# Nanobody variants against a Variovorax polyhydroxyalkanoic acid system family protein

Target, a polyhydroxyalkanoic acid system family protein from Variovorax: MSEIHIERNHTLGIERAREVARGWLTKVESEYGMDCKYSEGWVSDTAKFSRPGADGTLRVTEDNFSLRMTLGFLMESYTRQIEEQITRNLDELLGDADKSG

Starting nanobody, numbered sequentially along the chain: QVQLQESGGGLVQAGGSLRLSCAASGRTDNLAVMGWFRQAPGKEREFVTAINLSDGDTNYADSVKGRFTISRDNAKNTAYLQMNSLKPEDTAVYYCAGLEVTFLGGIFWDEYWGQGTQVTVSS

Predicted complex (target, then binder):
Amino acid sequence: MSEIHIERNHTLGIERAREVARGWLTKVESEYGMDCKYSEGWVSDTAKFSRPGADGTLRVTEDNFSLRMTLGFLMESYTRQIEEQITRNLDELLGDADKSG
Amino acid sequence: QVQLQESGGGLVQAGGSLRLSCAASGRTDNLAVMGWFRQAPGKEREFVTAINLSDGDTNYADSVKGRFTISRDNAKNTAYLQMNSLKPEDTAVYYCAGLEVTFLGGIFWDEYWGQGTQVTVSS
């Protein structure tokens, strides 16, 4: 079983971060076919995403994104590829949000 | 869709050997990984081994390393599990599993499972 853990600091504030996170979740749903749910919370927001063979959580605050993802054993050969693509998708959305600021 | 069919299960004495086969049929163009899981009565299904069909890379659960060997024949879309030095603890239903990976605007995957074959190791 493989784990992916990615953390990114940002200066967007919570409203902007929510927009980025929801956009990222839309890409995760479309690019990986995952079931996704976004929940806003008092301390942080939580985006959960899953399908057979993979599940994970993106925790969203005013200044941080923290992604944890667990891949099943069949997916182990693809862990690096998935990590690189998910990281790139998140960094692109963070970069776009900073530019439009 | 991919269909997986296991064969080769049976009863064997401790210390013995058994070879399982899993044939994949249907739309196998994107079948990328094949592997084996097992489930003993009252336990959750556990990983045994898997092989990447493109480069032959393998991984094994610690409990079977050195005793079990996975291999494949890509021309036949078949994976094999050679089980040596069998122990009563290896008694389980063995399930073949397959991973289909598709690259179409993203990375998509689907898991497929066989019906299972019983392996019983007597002491």
């Amino acid at each position: 079983m493989s784990e992916i853990h990615i953390e990114r600091n940002h200066t967007l504030g919570i409203e902007r971060a929510r927009e980025v996170a929801r956009g990222w979740l839309t890409k995760v749903e479309s690019e990986y076919g995952m079931d996704c749910k976004y929940s806003e919370g008092w301390v942080s927001d939580t985006a959960k995403f899953s399908r057979p063979g993979a599940d994970g959580t993106l925790r969203v605050t005013e200044d941080n994104f923290s992604l944890r993802m667990t891949l099943g054993f069949l997916m182990e050969s693809y862990t690096r590829q998935i990590e690189e693509q998910i990281t790139r998708n998140l960094d692109e959305l963070l970069g776009d949000a900073d530019k439009s600021g | 869709q991919v269909q997986l069919q296991e064969s080769g299960g049976g009863l064997v004495q401790a210390g013995g050997s058994l070879r399982l086969s899993c044939a994949a049929s249907g739309r196998t163009d994107n079948l990328a990984v094949m592997g084996w899981f097992r489930q003993a009565p009252g336990k959750e299904r556990e990983f045994v081994t898997a092989i990447n069909l493109s480069d032959g890379d393998t991984n094994y659960a610690d409990s079977v390393k050195g005793r079990f060997t996975i291999s494949r024949d890509n021309a036949k879309n078949t994976a094999y599990l050679q089980m040596n030095s069998l122990k009563p603890e290896d008694t389980a239903v063995y399930y073949c599993a397959g991973l289909e990976v598709t690259f179409l605007g993203g990375i998509f995957w689907d898991e497929y499972w066989g019906q299972g074959t019983q392996v019983t190791v007597s002491s």

Nothing was measured; all structures and effects on binding were predicted computationally.

## Mutant 1: W109F

In the binder's CDR3, W109 lay against target Y32, M34, R51, A54, M75 and I82 and hydrogen-bonded to R51 and P52. W109F was predicted to yield a looser binder. No reliable pose emerged, suggesting that the smaller ring, lacking the indole NH, anchored the loop less well.

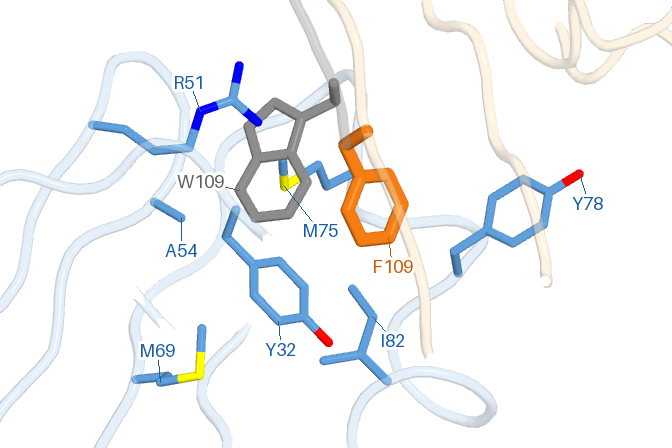
W109F (old side chain gray, new orange) near target Y32, R51, M75 and I82 (blue). Throughout, dashed lines are the polar contacts of just the one model drawn; the text counts only contacts that most of the models share.

## Mutant 2: A50V + N52Q + V101I + F108R

In CDR2, A50 grazed target L74 and N52 rested on S77. In CDR3, V101 met target Y78 and F108 covered S30 through G33. Predicted binding increased, and this mutant became the working design. Q52 hydrogen-bonded to target S77 and Y78, and I101 stayed on Y78, while V50 brushed F73 and L74, and R108 only skimmed E31. No single replacement could be credited.

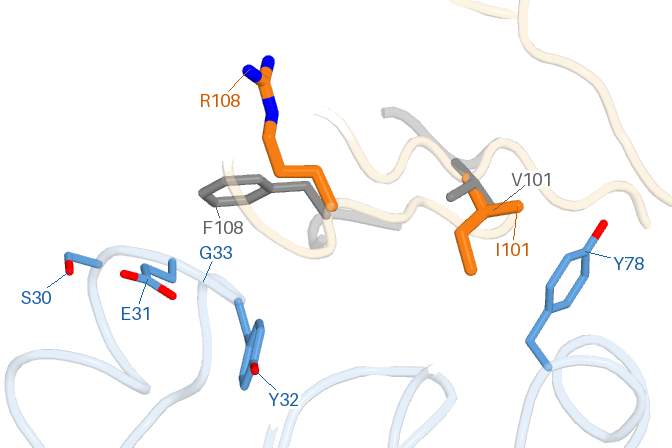
F108R and V101I with target S30 through G33 and Y78.

## Mutant 3: G106D

G106 of CDR3 lightly touched target Q85. As far as binding went, G106D was predicted to be detrimental. The aspartate formed a salt bridge with target K27 and a hydrogen bond with Q85, but sat close to E31. Charge repulsion or lost glycine flexibility may have outweighed the new bonds.

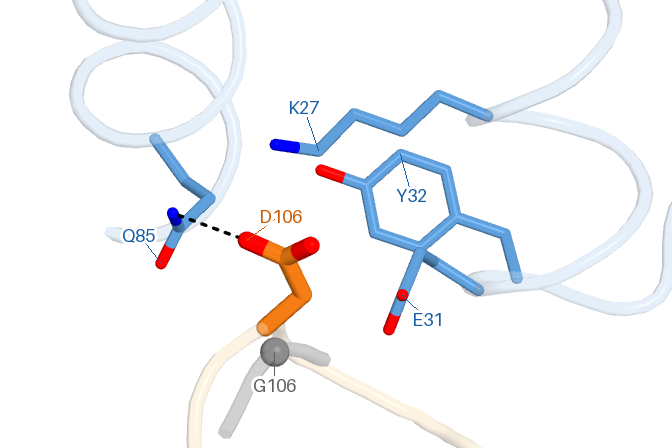
G106D with target K27, E31, Y32 and Q85.

## Mutant 4: I107S

I107 of CDR3 nestled against target Y32, I82 and Q85. I107S yielded a much looser binder in the prediction. The complex could not be modelled with confidence, probably because serine was too small and polar for this largely hydrophobic patch.

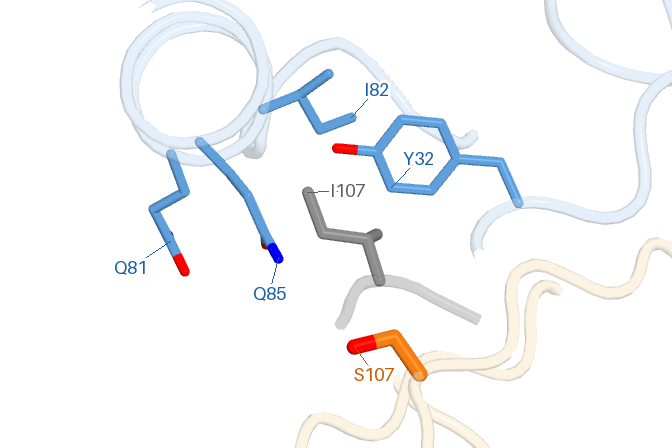
I107S, overlaid on the earlier design's pose, with target Y32, I82 and Q85.

## Mutant 5: E111V

E111 of CDR3 leaned on target L74. The computed change in binding was an increase, and E111V was carried forward. Valine contacted both P52 and L74 of the target, and binder V33 also reached L74. A nonpolar side chain presumably suited these neighbors better than a carboxylate.

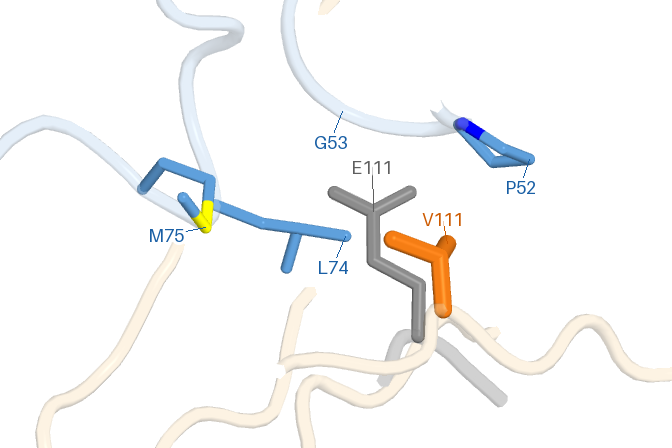
E111V with target P52, L74 and M75.

## Mutant 6: W109F

In the updated working design, W109 contacted target Y32, M34, R51, A54 and M75, with its hydrogen bonds intact. Here W109F was predicted to be strongly detrimental. Phenylalanine kept the backbone bond to target R51 and touched M75 and I82, but lost Y32, M34, A54 and the bond to P52. Binder I107 also separated from target E31 and Y32, suggesting that tryptophan organized the surrounding loop.

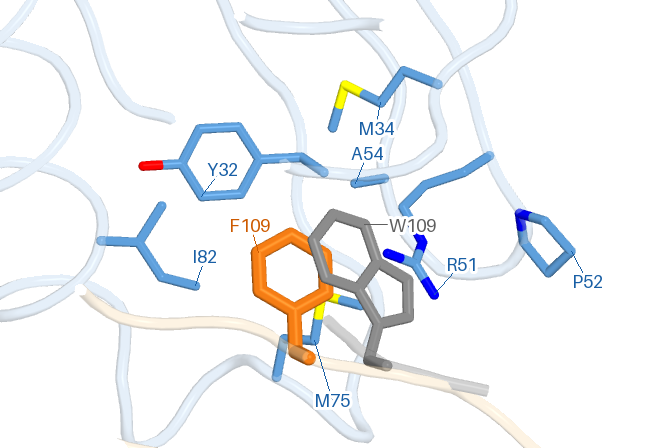
W109F with target Y32, M34, R51, P52, M75 and I82.

## Mutant 7: G98S + L99I + I101Y + G106V

Within CDR3, G98 grazed target L74, L99 lay across L74, M75 and Y78, I101 met Y78, and G106 skimmed E31 and Q85. Together the replacements were predicted to yield a far looser binder. No dependable pose was found, and the loss could not be assigned to any one change.

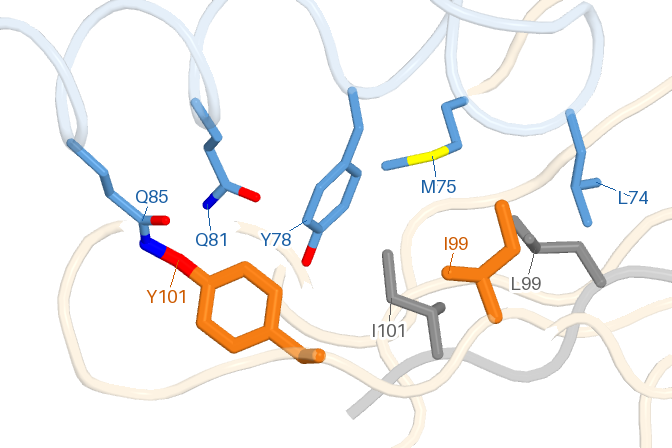
L99I and I101Y with target L74, M75 and Y78.

## Mutant 8: V50L

V50 of CDR2 now rested on target L74. Modelled binding decreased with V50L. Leucine still touched L74, but binder V33 lost that contact, and the hydrogen bonds from binder N59 to target E76 and binder I107 to target E31 disappeared. The longer side chain may have nudged the nanobody out of position.

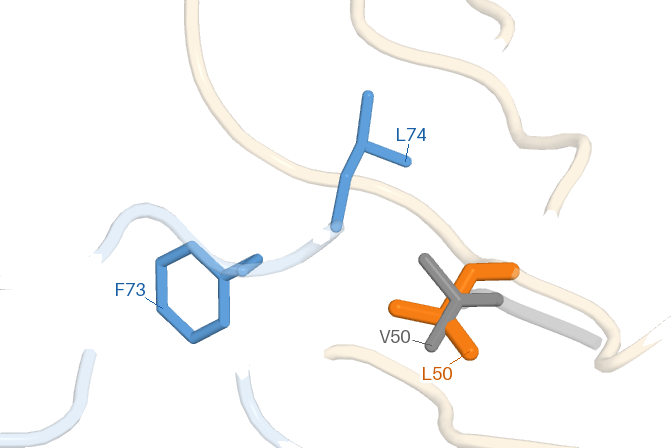
V50L with target F73 and L74.

## Mutant 9: G106S

Binder G106 made only glancing contact with target E31 and Q85. G106S was predicted to be detrimental to binding. Serine added little, while binder I107 lost its backbone bond to target E31, and both I107 and R108 left target Y32. Since aspartate had also fared worse, the loop probably needed glycine's flexibility or small size.

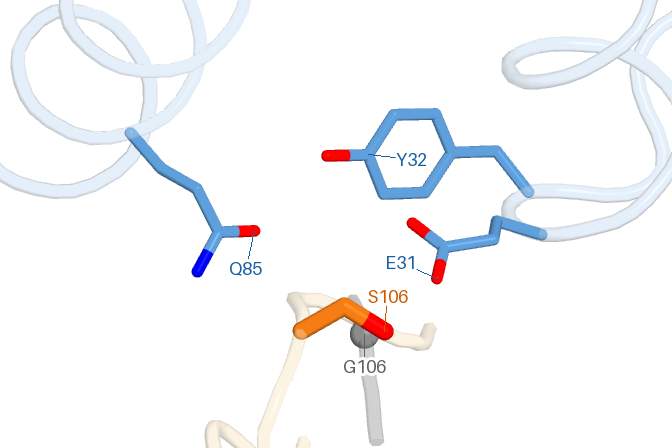
G106S with target E31, Y32 and Q85.

## Mutant 10: W109L

Binder W109 spanned the target site formed by Y32, M34, R51, P52, A54 and M75. W109L was expected to yield a much looser binder. Its placement was uncertain. As with phenylalanine, hydrophobic character alone apparently could not replace the broad, hydrogen-bonding indole.

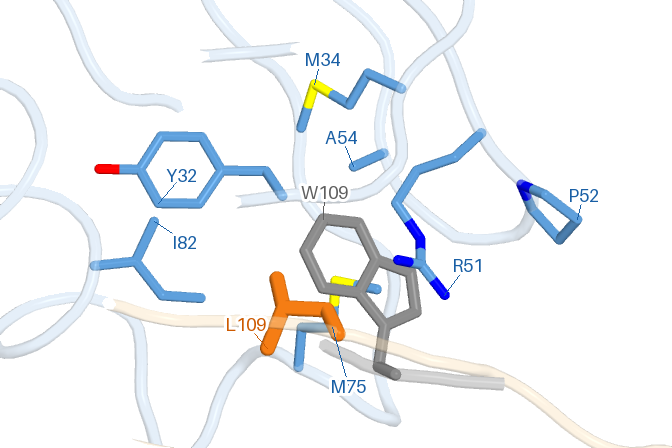
W109L with target Y32, M34, R51, P52 and M75.

## Mutant 11: D110W

D110 of CDR3 formed a salt bridge with target R51. Predicted binding increased, and D110W joined the working design. Tryptophan only brushed R51, and binder R108 lost a hydrogen bond to the backbone of target E31. The contacts did not explain the gain.

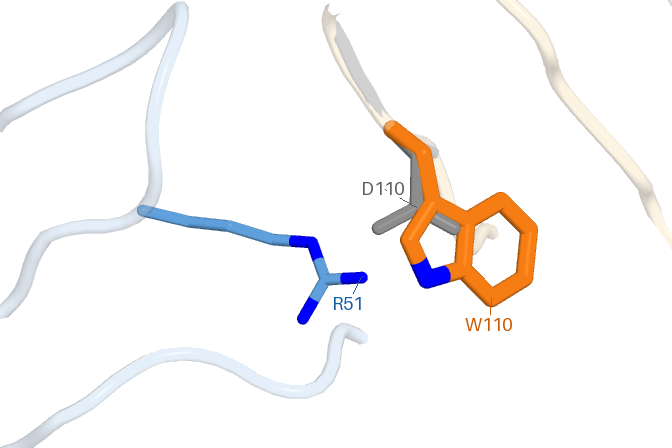
D110W with target R51.

## Mutant 12: I101T

Binder I101 sat against target Y78. For binding, I101T was computed to be strongly detrimental. Threonine still touched Y78, but binder Q52 lost its hydrogen bond to that residue, although binder R108 regained its bond to target E31. The tyrosine ring likely favored a fully nonpolar partner.

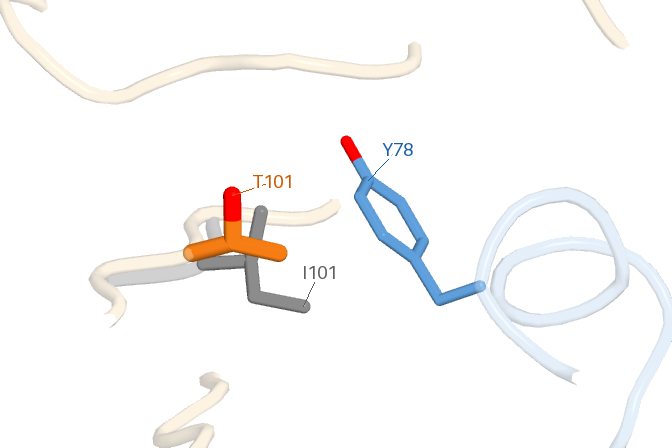
I101T with target Y78.

## Mutant 13: L99V

Binder L99 bridged target L74, M75 and Y78. L99V was predicted to yield a far looser binder. Of these, valine reached only L74. Other contacts rearranged, with binder V33 and V50 leaving target L74 and binder N59 losing its bond to target E76. Leucine's extra length probably held this region in register.

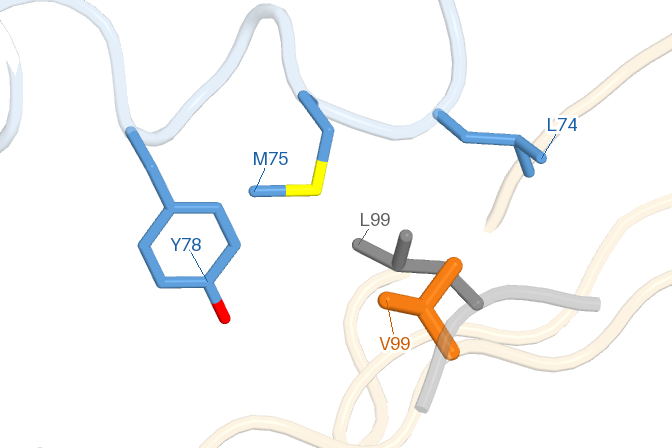
L99V with target L74, M75 and Y78.

## Mutant 14: I107S

Binder I107 contacted target Y32, I82 and Q85 and shared a backbone hydrogen bond with E31. The modelled change for I107S was a large decrease in binding. Again no trustworthy pose emerged, suggesting that the intervening improvements had not relieved the need for a nonpolar side chain here.

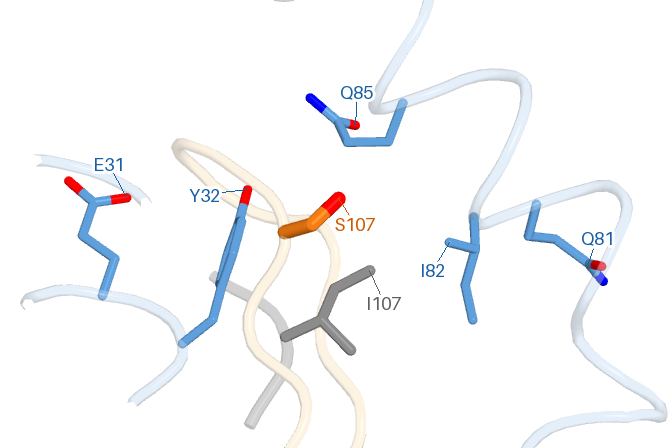
I107S with target E31, Y32, I82 and Q85.

## Mutant 15: F103V

F103 of CDR3 lay against target Y78 and Q81. As far as binding went, F103V was predicted to be highly detrimental. Valine lost Y78 and scarcely reached Q81, and binder Q52 no longer bonded to target Y78. The aromatic ring probably supplied reach and surface that valine lacked.

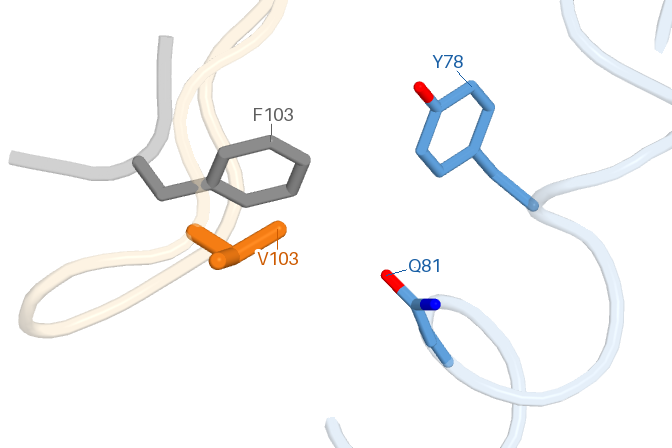
F103V with target Y78 and Q81.

## Mutant 16: Q52L

Q52 of CDR2 hydrogen-bonded to target S77 and Y78. Q52L yielded a binder predicted to be about equivalent to the working design, and was not adopted. Leucine rested on S77 without either bond, implying that the bonds contributed little or that nonpolar contact compensated.

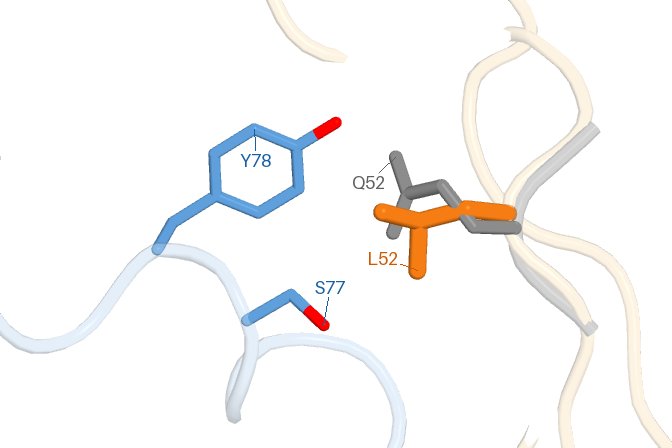
Q52L with target S77 and Y78.

## Mutant 17: V50A + R108F + W109F + W110E

Binder V50 touched target L74, and R108 contacted target Y32 and G33 and bonded to the S30 backbone. Binder W109 occupied its site between target Y32 and M75, and W110 grazed R51. Predicted binding fell sharply, and no convincing pose was obtained. W109F, unfavorable alone, could have sufficed, but the other replacements were not isolated.

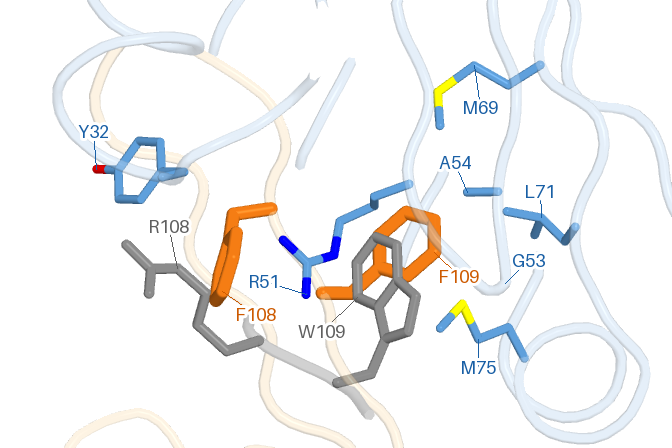
W109F and R108F with target Y32, R51, A54 and M75.

## Mutant 18: I107W

Binder I107 fitted against target Y32, I82 and Q85, with its backbone bonded to E31. I107W was predicted to be detrimental to binding. Tryptophan kept E31 and Y32 but exchanged I82 and Q85 for Y78 and Q81, while binder F103 lost target Y78. The bulky ring seemed to compete with F103 for space.

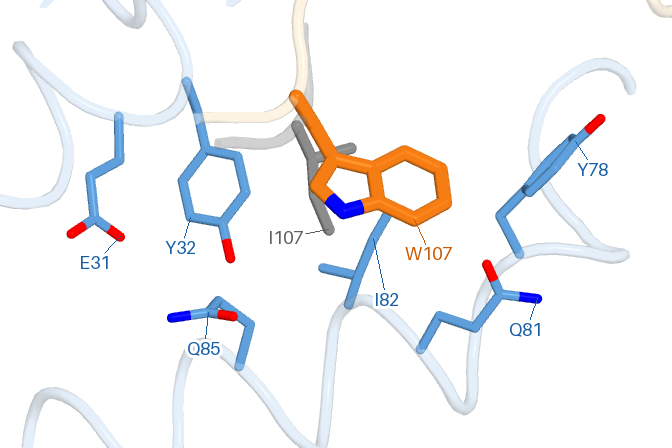
I107W with target Y32, Y78, Q81, I82 and Q85.

## Final design

The best design was mutant 11, carrying A50V + N52Q + V101I + F108R + D110W + E111V. It was predicted to bind far better than the starting nanobody, with a confidently modelled interface.

Final sequence: QVQLQESGGGLVQAGGSLRLSCAASGRTDNLAVMGWFRQAPGKEREFVTVIQLSDGDTNYADSVKGRFTISRDNAKNTAYLQMNSLKPEDTAVYYCAGLEITFLGGIRWWVYWGQGTQVTVSS

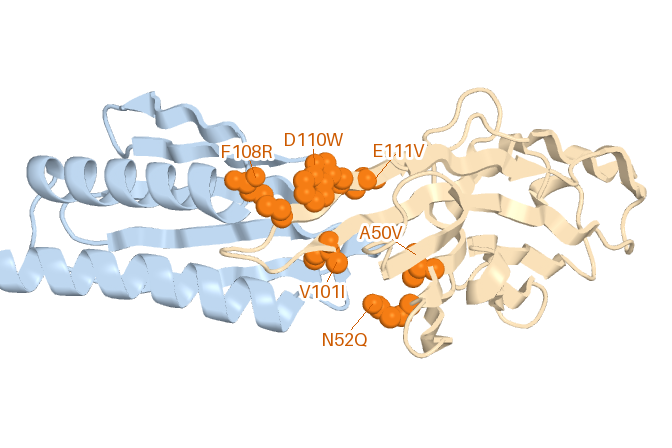
The final complex, with the target pale blue, the binder pale orange and side chains differing from the start as orange spheres.

## What the predictions favored

The predictions favored a largely hydrophobic interface carried by CDR3. Binder position 109 needed tryptophan, which spanned target Y32, M34, R51, A54 and M75 and bonded to the P52 backbone. Position 107 preferred isoleucine against target Y32, I82 and Q85, with serine apparently too small or polar and tryptophan too large. Target Y78 was best served by binder L99, I101 and F103, and each smaller replacement tried alone was costly.

Around target L74, valine was favored over glutamate at binder position 111 and over leucine at 50. Binder F37 and A97 also contacted target L74, F47 met F73 and N59 bonded to E76, though none was varied. Position 106 was best left as glycine, 52 accepted glutamine or leucine, and 110 favored tryptophan for unclear reasons.

The predictions argued against shrinking the hydrophobic anchors, making them polar or crowding their neighbors. Salt bridges were a poor guide, since predicted binding fell when one was added at binder position 106 and rose when one was removed at 110.